# Reading a nanobody interface against a DUF4279 protein

The target is a DUF4279 domain-containing protein from Bacteroidota, possibly just one domain of it.

Target sequence: MKYQNLYIDFEPSWETYNKVTEIIGRIPQKHEKSEFDETNEPSTWWLQLLEDEENDIYVDFINVFMDLLEPKFDKLKNIGIEKENILIWLVYEYEQQCALGFNPKELERLGKNGIALNIDCHERRK

Starting nanobody: QVQLVESGGGLVQPGRSLRLSCAASGYSIEYYIMAWYRQAPGKQRELVASITWRSNAVYADSVKGRFTISRDNGKNTVYLQMNSLKPEDTAVYYCNVINSDYWGQGTQVTVSS

Predicted starting complex, target first:
């Protein structure tokens, strides 16, 4: 199972959270109540793209997220969100082998913008 | 192998302070959201504080103003400074990497006269 997540962090603020939603133009993943009290101000905004288990690796999620972000970097900066506040996260729950490959161009695209990629690769069995 | 090791718990009187440490090994915490949870006997585990990779921190209302989460990426360690401790802070405290199954074994904090 693969989860492709975009995270944006900021000083805790519902105002900033709502502005990020407006700028990005996507409904974020639900703010989990068990993680925070509903009255607490969030410090993260996040979006999940795919739960596609058919393909071993999809480097497309980097391009999908970067296509979404790049036209909006200036607007995000205006509300105090720098590229260092952005994190792309792949969670890969594998059965036999965790095999990953990335196109050099998409890796260059991340590196050119200073955006981190986290990979959490773990075996499904318990 | 990823490990999280909590330390710094103990038995203290109300109003005193403790500092918990969570030493990580087997990976760098640099780009992770780190958290402290606690679980009192007969209660569900609850989030106490979290800290992003840019050190943006969020606190449970019950600890806000008393507890401070911090990180030192150079030491690969997360801290929880607990001031003005109350009996209701008595719990096992756990360090966790948000969105992962990586948990420490916990450290006991007991606040009692």
């Amino acid at each position: 199972m693969k989860y492709q997540n975009l995270y944006i962090d900021f000083e805790p603020s519902w105002e900033t959270y709502n502005k990020v939603t407006e700028i990005i133009g996507r409904i974020p993943q639900k703010h989990e109540k068990s993680e925070f009290d509903e009255t607490n101000e969030p410090s993260t905004w996040w979006l999940q793209l795919l739960e596609d288990e058919e393909n071993d690796i999809y480097v497309d999620f980097i391009n999908v997220f970067m296509d979404l972000l790049e036209p909006k970097f200036d607007k995000l900066k205006n509300i105090g969100i720098e590229k260092e506040n952005i994190l792309i996260w792949l969670v890969y729950e594998y059965e036999q082998q965790c095999a990953l490959g990335f196109n050099p161009k998409e890796l260059e695209r991340l590196g050119k913008n200073g955006i981190a990629l986290n990979i959490d690769c773990h075996e499904r069995r318990k | 192998q990823v490990q999280l090791v909590e330390s710094g718990g103990g038995l203290v009187q109300p109003g005193r302070s403790l500092r918990l440490s969570c030493a990580a090994s087997g990976y760098s915490i640099e780009y992770y959201i780190m958290a402290w949870y606690r679980q009192a006997p007969g209660k569900q585990r609850e989030l106490v504080a979290s800290i992003t990779w840019r050190s943006n921190a969020v606190y449970a209302d019950s600890v806000k103003g008393r507890f401070t989460i911090s990180r030192d990426n150079g030491k690969n360690t997360v801290y929880l400074q607990m001031n003005s401790l109350k009996p209701e802070d008595t719990a096992v405290y756990y360090c966790n990497v948000i969105n992962s199954d990586y948990w420490g074994q916990g450290t006991q904090v007991t606040v009692s006269s």

Residues are numbered sequentially along each chain, not by an antibody scheme. Every structure and binding outcome here is computed, and nothing has been measured.

The nanobody lies across the target's strands and neighboring loops. In CDR1, Tyr31, Tyr32 and Ile33 cover target Leu87, Trp89 and Tyr7, respectively. In CDR2, Trp53 rests among target Tyr7, Asp9, Asn85, Ile86 and Leu87, while Thr52 and Asn56 hydrogen-bond to target Asp9. CDR3 adds a hydrogen bond from Asn99 to target Tyr7.

Each mutant is compared with the working design, the best so far.

## Thr52→Ala and Ile98→Leu

Thr52 hydrogen-bonds to target Asp9, and Ile98 grazes target Glu35 and Trp89. The mutant ranks far lower, with no reliable binding pose. Losing the hydroxyl that pairs with the carboxylate is a plausible cause, but the two changes cannot be separated.

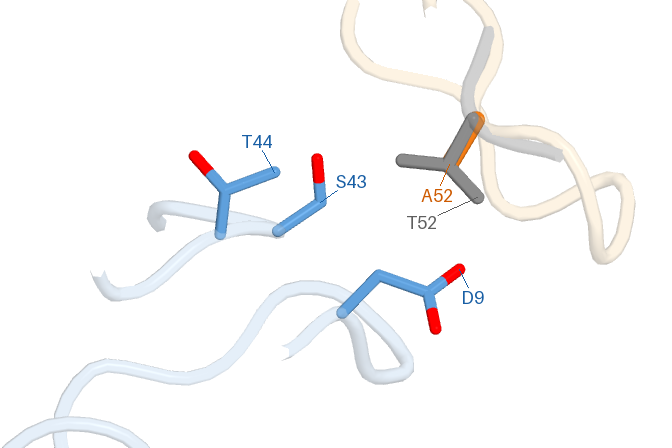
Thr52→Ala near target Asp9, Ser43 and Thr44, with the old side chain gray, the new one orange and target residues blue. These views use one predicted model apiece and draw its polar contacts as dashes; only those that persist from model to model count as bonds in the text.

## Val58→Trp

Val58 sits against target Pro12, Phe36 and Ser43. Predicted affinity falls sharply, and the complex cannot be modelled with confidence. An indole is probably too bulky for this space.

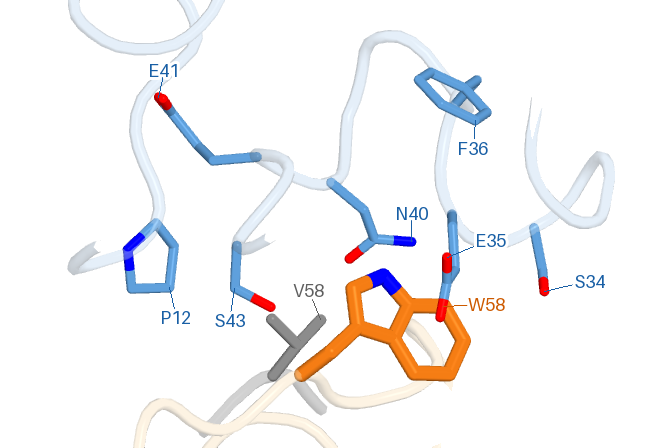
Val58→Trp among target Pro12, Phe36 and Ser43.

## Tyr102→His

Tyr102, in CDR3, has no consistent partner on the target. Predicted binding is essentially unchanged. Histidine hydrogen-bonds to target Arg125, but not enough is gained to keep it.

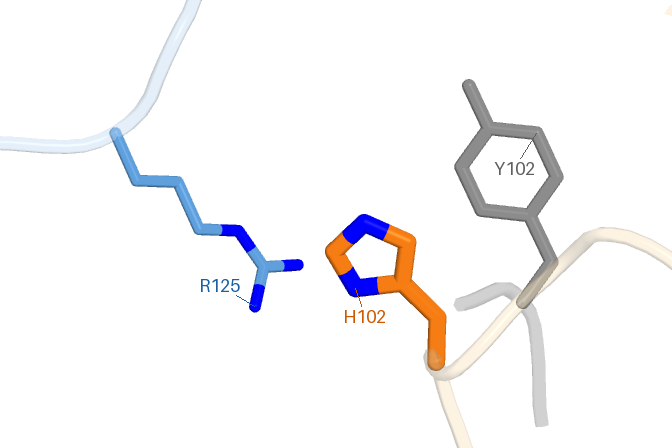
Tyr102→His beside target Arg125.

## Ser50→Met and Asn99→Leu

Ser50 contacts target Phe36, and Asn99 hydrogen-bonds to target Tyr7. The mutant ranks about level and is set aside. Met50 only brushes target Ser43, and Leu99 skims target Asn5, Tyr7 and Val91. The lost hydrogen bond seems dispensable in this combination.

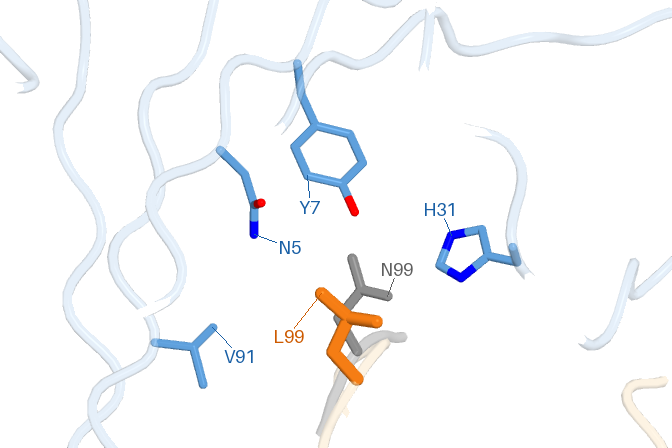
Asn99→Leu near target Asn5, Tyr7 and Val91.

## Tyr27→Gln and Tyr31→Leu

Tyr27 makes no steady contact. Tyr31 lies on target Leu87 and Ala116, its backbone bonded to target Asn118. This mutant is expected to be a stronger binder and becomes the working design.

Leu31 keeps those contacts and also packs against target Asn118, while Gln27 lightly touches target Ile119. Binder Tyr102 now hydrogen-bonds to target Asp120. The smaller side chains may let the nanobody settle closer, though neither can be credited alone.

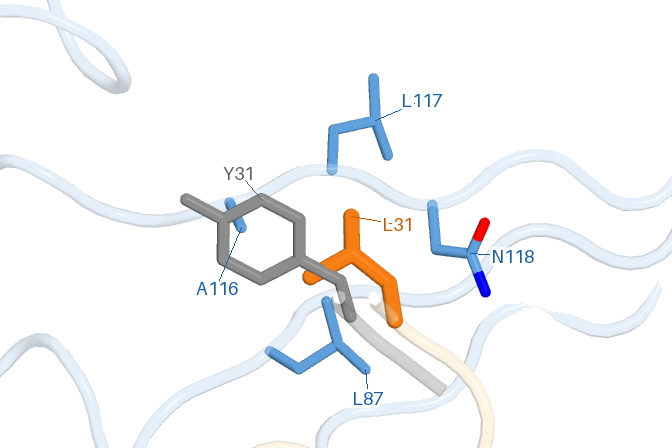
Tyr31→Leu against target Leu87, Ala116 and Asn118.

## Val58→Asn

Valine occupies the space by target Pro12, Phe36 and Ser43. With asparagine, predicted binding is reduced. It retains target Phe36 and bonds to the backbone of target Glu41, but leaves the other two partners. Together with the tryptophan result, this suggests a preference for a compact, nonpolar side chain.

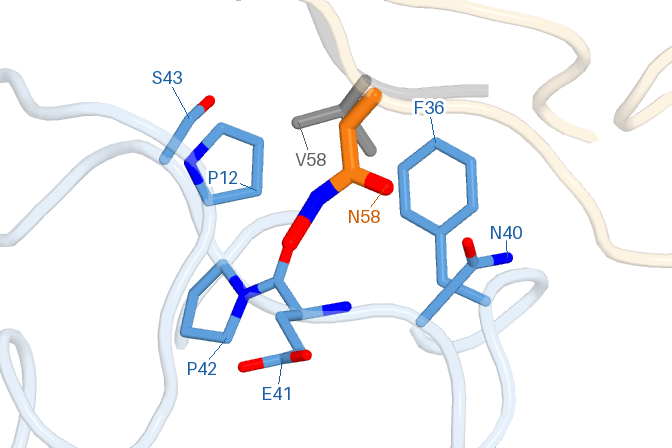
Val58→Asn near target Pro12, Phe36, Glu41 and Ser43.

## Asn56→Gln and Asn99→Tyr

Asn56 hydrogen-bonds to target Asp9 and lies along target Phe10 and Glu11; Asn99 bonds to target Tyr7. The mutant ranks lower. Gln56 reaches the backbone of target Glu11 instead of Asp9, and Tyr99 packs against target Tyr7 without a hydrogen bond. The longer amide may fit poorly, but either change could be responsible.

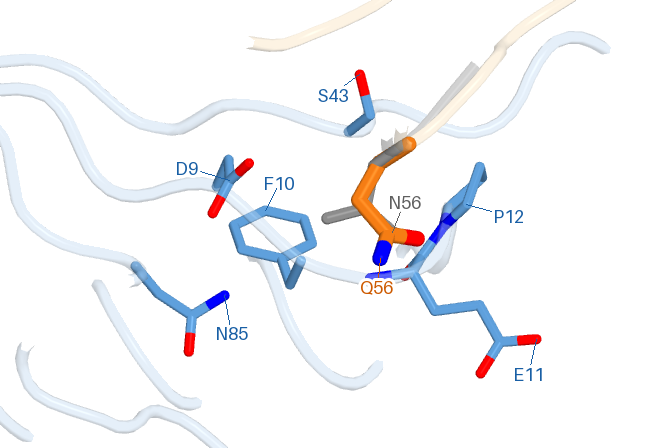
Asn56→Gln beside target Asp9, Phe10 and Glu11.

## Tyr32→Phe and Ser50→Ala

Tyr32 rests on target Trp89 and Asn118, while Ser50 now has no regular contact. Predicted affinity falls. Phe32 keeps only target Trp89, Ala50 has no steady partner, and framework Leu47 loses target Phe36. Each change removes a hydroxyl, and it is unclear which matters.

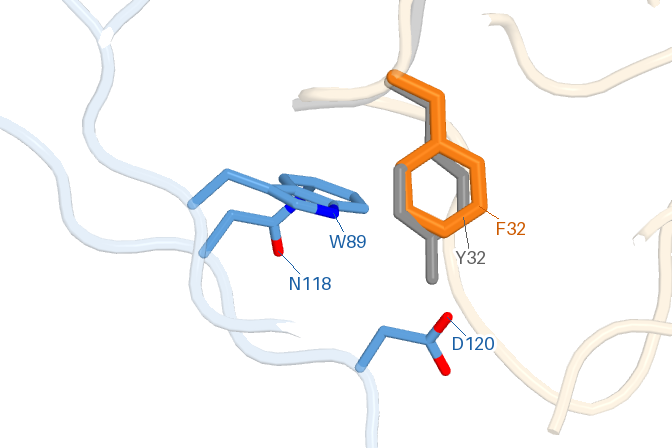
Tyr32→Phe near target Trp89, Asn118 and Asp120.

## Tyr32→Ser and Tyr102→His

Tyr32 covers target Trp89 and Asn118, and Tyr102 bonds to target Asp120. Predicted binding is improved, and both changes are carried forward.

Ser32 makes only light contact, and His102 packs against target His122. Meanwhile, binder Gln27 bonds to target Asp120, and binder Ile33 reaches target Trp89. Removing the ring at position 32 may make room for its neighbors. Histidine alone was neutral earlier, but in a different background, so the credit stays with the pair.

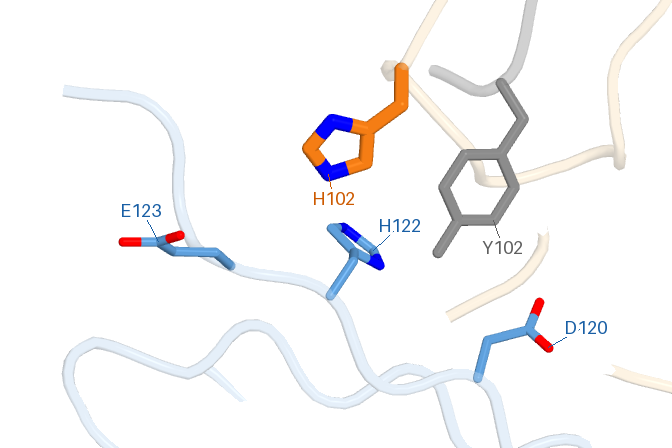
Tyr102→His near target Asp120, His122 and Glu123.

## Asp101→Ser

Asp101 just reaches target His122. The ranking hardly moves, and aspartate stays. Ser101 has no stable contact, and binder Gln27 and Asp61 lose hydrogen bonds to target Ile119 and Thr39, respectively. These interactions appear to contribute little.

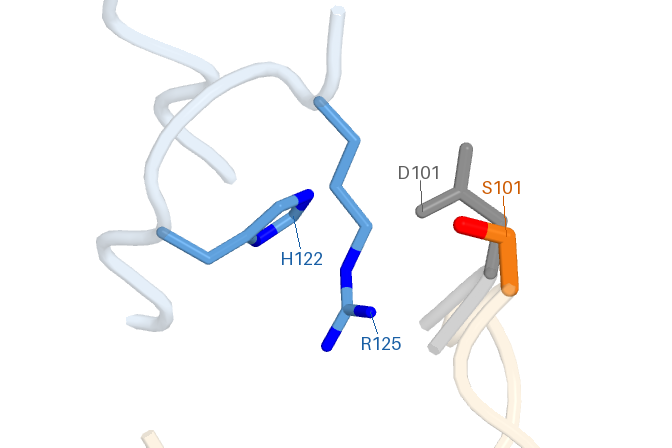
Asp101→Ser near target His122 and Arg125.

## Asn56→Thr and His102→Arg

Asn56 bonds to target Asp9 and the backbone of target Phe10, and His102 lies against target His122. The mutant is expected to be a weaker binder. Thr56 keeps the first bond but loses the second. Arg102 bonds to the backbone of target Glu123, yet brings its positive charge close to target Arg125. That repulsion or the lost backbone bond could explain the decline.

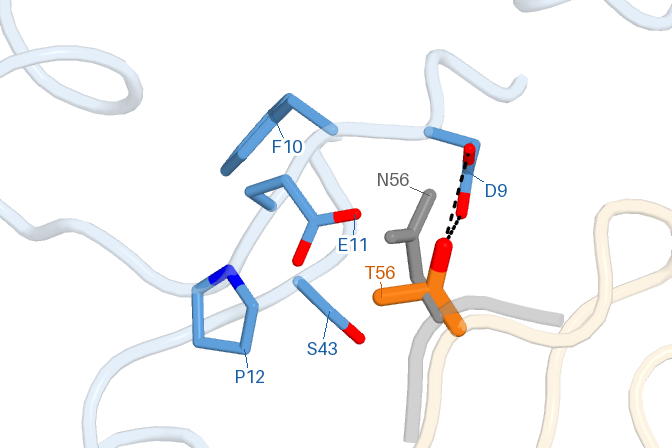
Asn56→Thr near target Asp9, Phe10 and Pro12.

## Arg54→His and His102→Leu

Arg54 lies against target Asp9 and Glu84, and His102 against target His122. Predicted binding is greatly reduced. His54 contacts target Glu84 but no longer Asp9, Leu102 has no steady partner, and several hydrogen bonds elsewhere disappear. Removing a positive charge beside two acids is a likely cost, although it is not tested alone.

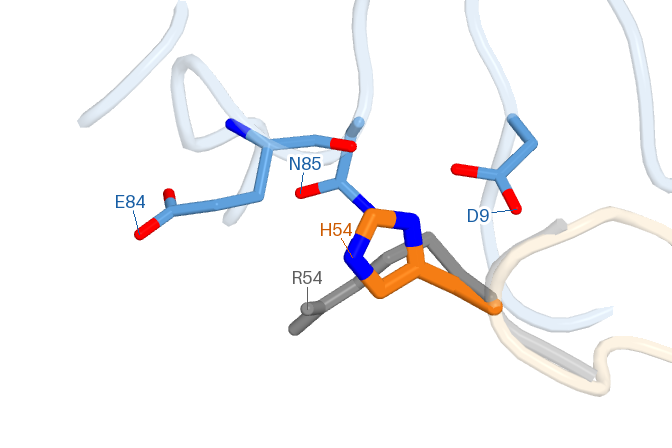
Arg54→His near target Asp9, Glu84 and Asn85.

## Val97→Leu

Val97, in CDR3, packs against target Trp89. Predicted affinity rises, and this mutant becomes the working design.

Leucine contacts the same indole, and its extra reach may give a better fit. CDR1 adjusts too: Gln27 packs against target Trp89 and Asp120, giving up its hydrogen bond to the latter, and the backbone bond of Leu31 moves from target Asn118 to Trp89.

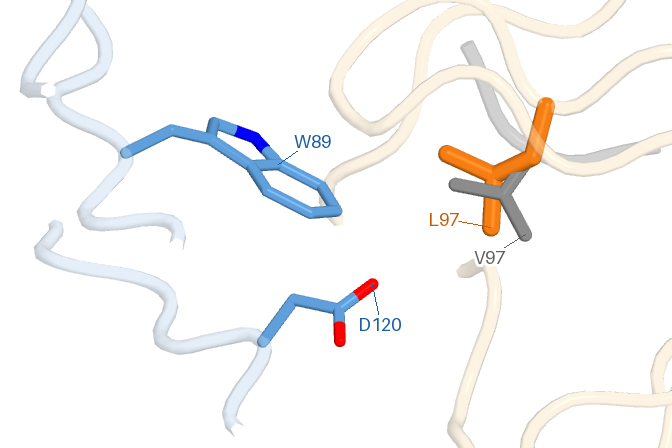
Val97→Leu beside target Trp89 and Asp120.

## Leu31→Ser

Leu31 covers target Leu87, Ala116 and Asn118. The serine mutant ranks far lower and yields no dependable pose. Tyrosine and leucine can both cover this largely nonpolar patch, whereas serine is probably too small and polar.

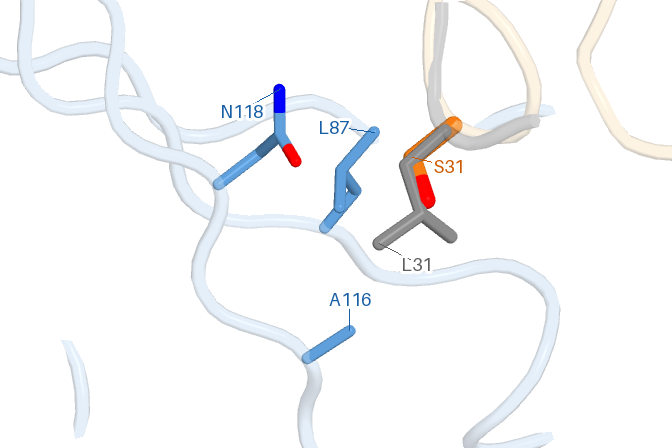
Leu31→Ser near target Leu87, Ala116 and Asn118.

## Arg54→Ser and Asn56→Met

Arg54 contacts target Asp9 and Glu84, while Asn56 bonds to target Asp9 and the Phe10 backbone. A much weaker binder is expected. Ser54 forms hydrogen bonds to both acidic residues, but Met56 only packs. The pose shifts, and binder Gln27 loses its contacts. The new bonds apparently cannot replace the arginine's charge and the asparagine's amide together.

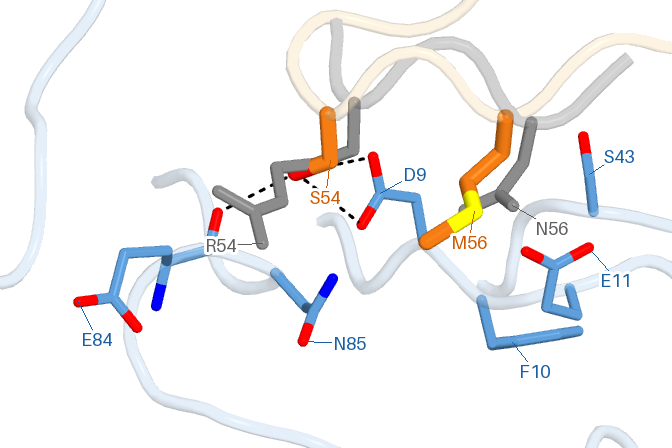
Arg54→Ser and Asn56→Met near target Asp9, Phe10, Glu11 and Glu84.

## Ser100→Tyr

Ser100 sits against target Val91 and hydrogen-bonds to target Asp120. Predicted affinity falls steeply. Tyr100 finds no lasting contact, and binder Gln27 also loses its partners. The ring probably cannot fit where the short hydroxyl side chain does.

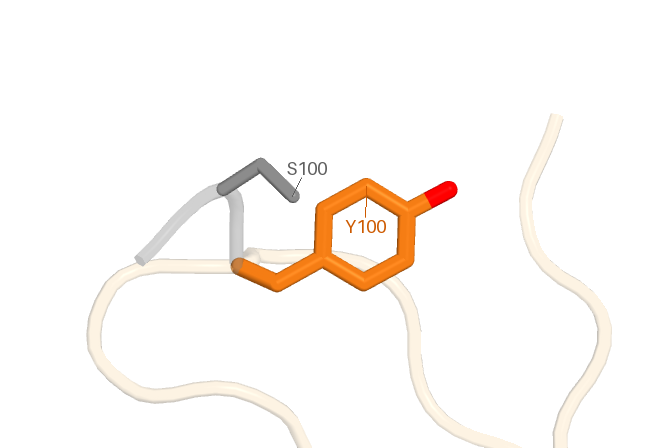
Ser100→Tyr, with no target residue close enough to be drawn.

## Leu31→Asn and Ser32→Tyr

Leu31 lies on target Leu87, Ala116 and Asn118, and Ser32 touches target Trp89. This mutant ranks much lower. Asn31 packs only against target Leu87, while Tyr32 contacts target Trp89 in a shifted pose. Poorer nonpolar coverage at position 31 would agree with the serine result, though the restored ring may also contribute.

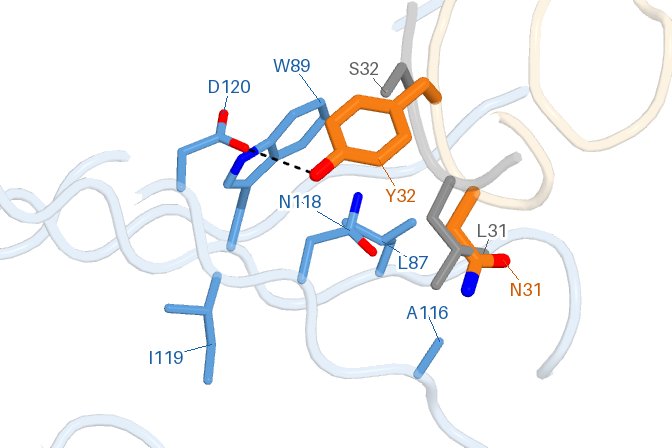
Leu31→Asn and Ser32→Tyr near target Leu87, Trp89, Ala116 and Asn118.

## Gln27→Tyr and Trp53→Phe

Gln27 contacts target Trp89, Ile119 and Asp120. Trp53 lies between target Tyr7 and Leu87 and hydrogen-bonds to the backbone of target Glu84. Predicted binding is sharply reduced, and no trustworthy pose emerges. Phenylalanine lacks the indole's breadth and its NH donor, which may be the main loss, but the tyrosine's effect cannot be excluded.

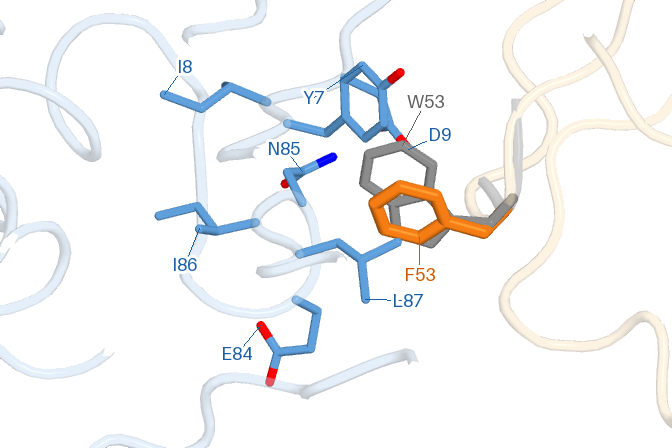
Trp53→Phe among target Tyr7, Asp9, Glu84 and Leu87.

## Leu97→Ile

Leu97 rests on target Trp89. Predicted binding is about the same, so leucine stays. Ile97 makes lighter contact and binder Gln27 loses its partners, while binder Ser100 now reaches target Trp89. The contacts alone do not explain why both isomers seem to suit this site better than valine.

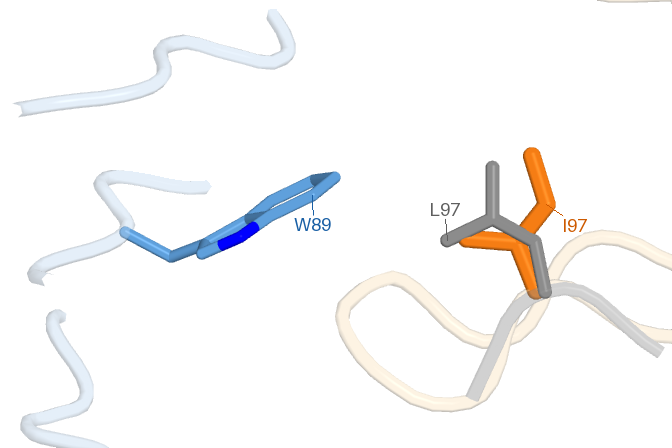
Leu97→Ile beside target Trp89.

## The final design

The best design overall carries Tyr27→Gln, Tyr31→Leu, Tyr32→Ser, Val97→Leu and Tyr102→His. It ranks far above the start, and its interface is predicted with confidence.

Final sequence: QVQLVESGGGLVQPGRSLRLSCAASGQSIELSIMAWYRQAPGKQRELVASITWRSNAVYADSVKGRFTISRDNGKNTVYLQMNSLKPEDTAVYYCNLINSDHWGQGTQVTVSS

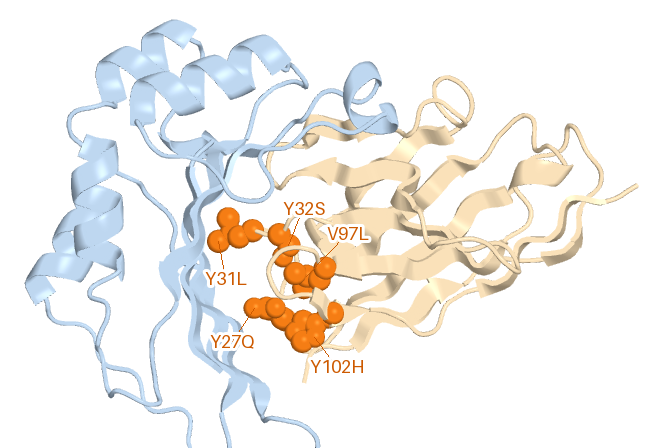
The final complex, with the target pale blue, the binder pale orange and side chains that differ from the start as orange spheres.

## What this target wants from a binder

Along the target's strands, the predictions favor close nonpolar packing. Binder position 31 needs enough hydrophobic surface to cover target Leu87 and Ala116, as leucine provides, and position 97 does best with leucine or isoleucine beside target Trp89. Small, polar Ser100 suits target Asp120. Gln27, Ser32 and His102 complete this region, although each was adopted as part of a pair.

Around target Asp9 and Glu84, the predictions favor the original CDR2: Thr52 and Asn56 as hydrogen-bond donors, Trp53 as a broad aromatic anchor, and Arg54 as a positive charge. That evidence comes from double mutants, so it supports the group more firmly than any one member. Single changes support compact, nonpolar Val58 by target Pro12.

The predictions argue against large rings at binder positions 58 and 100, small polar side chains at 31, and possibly a positive charge near target Arg125. An added hydrogen bond is no guarantee of better predicted binding, especially when it displaces well-fitted packing.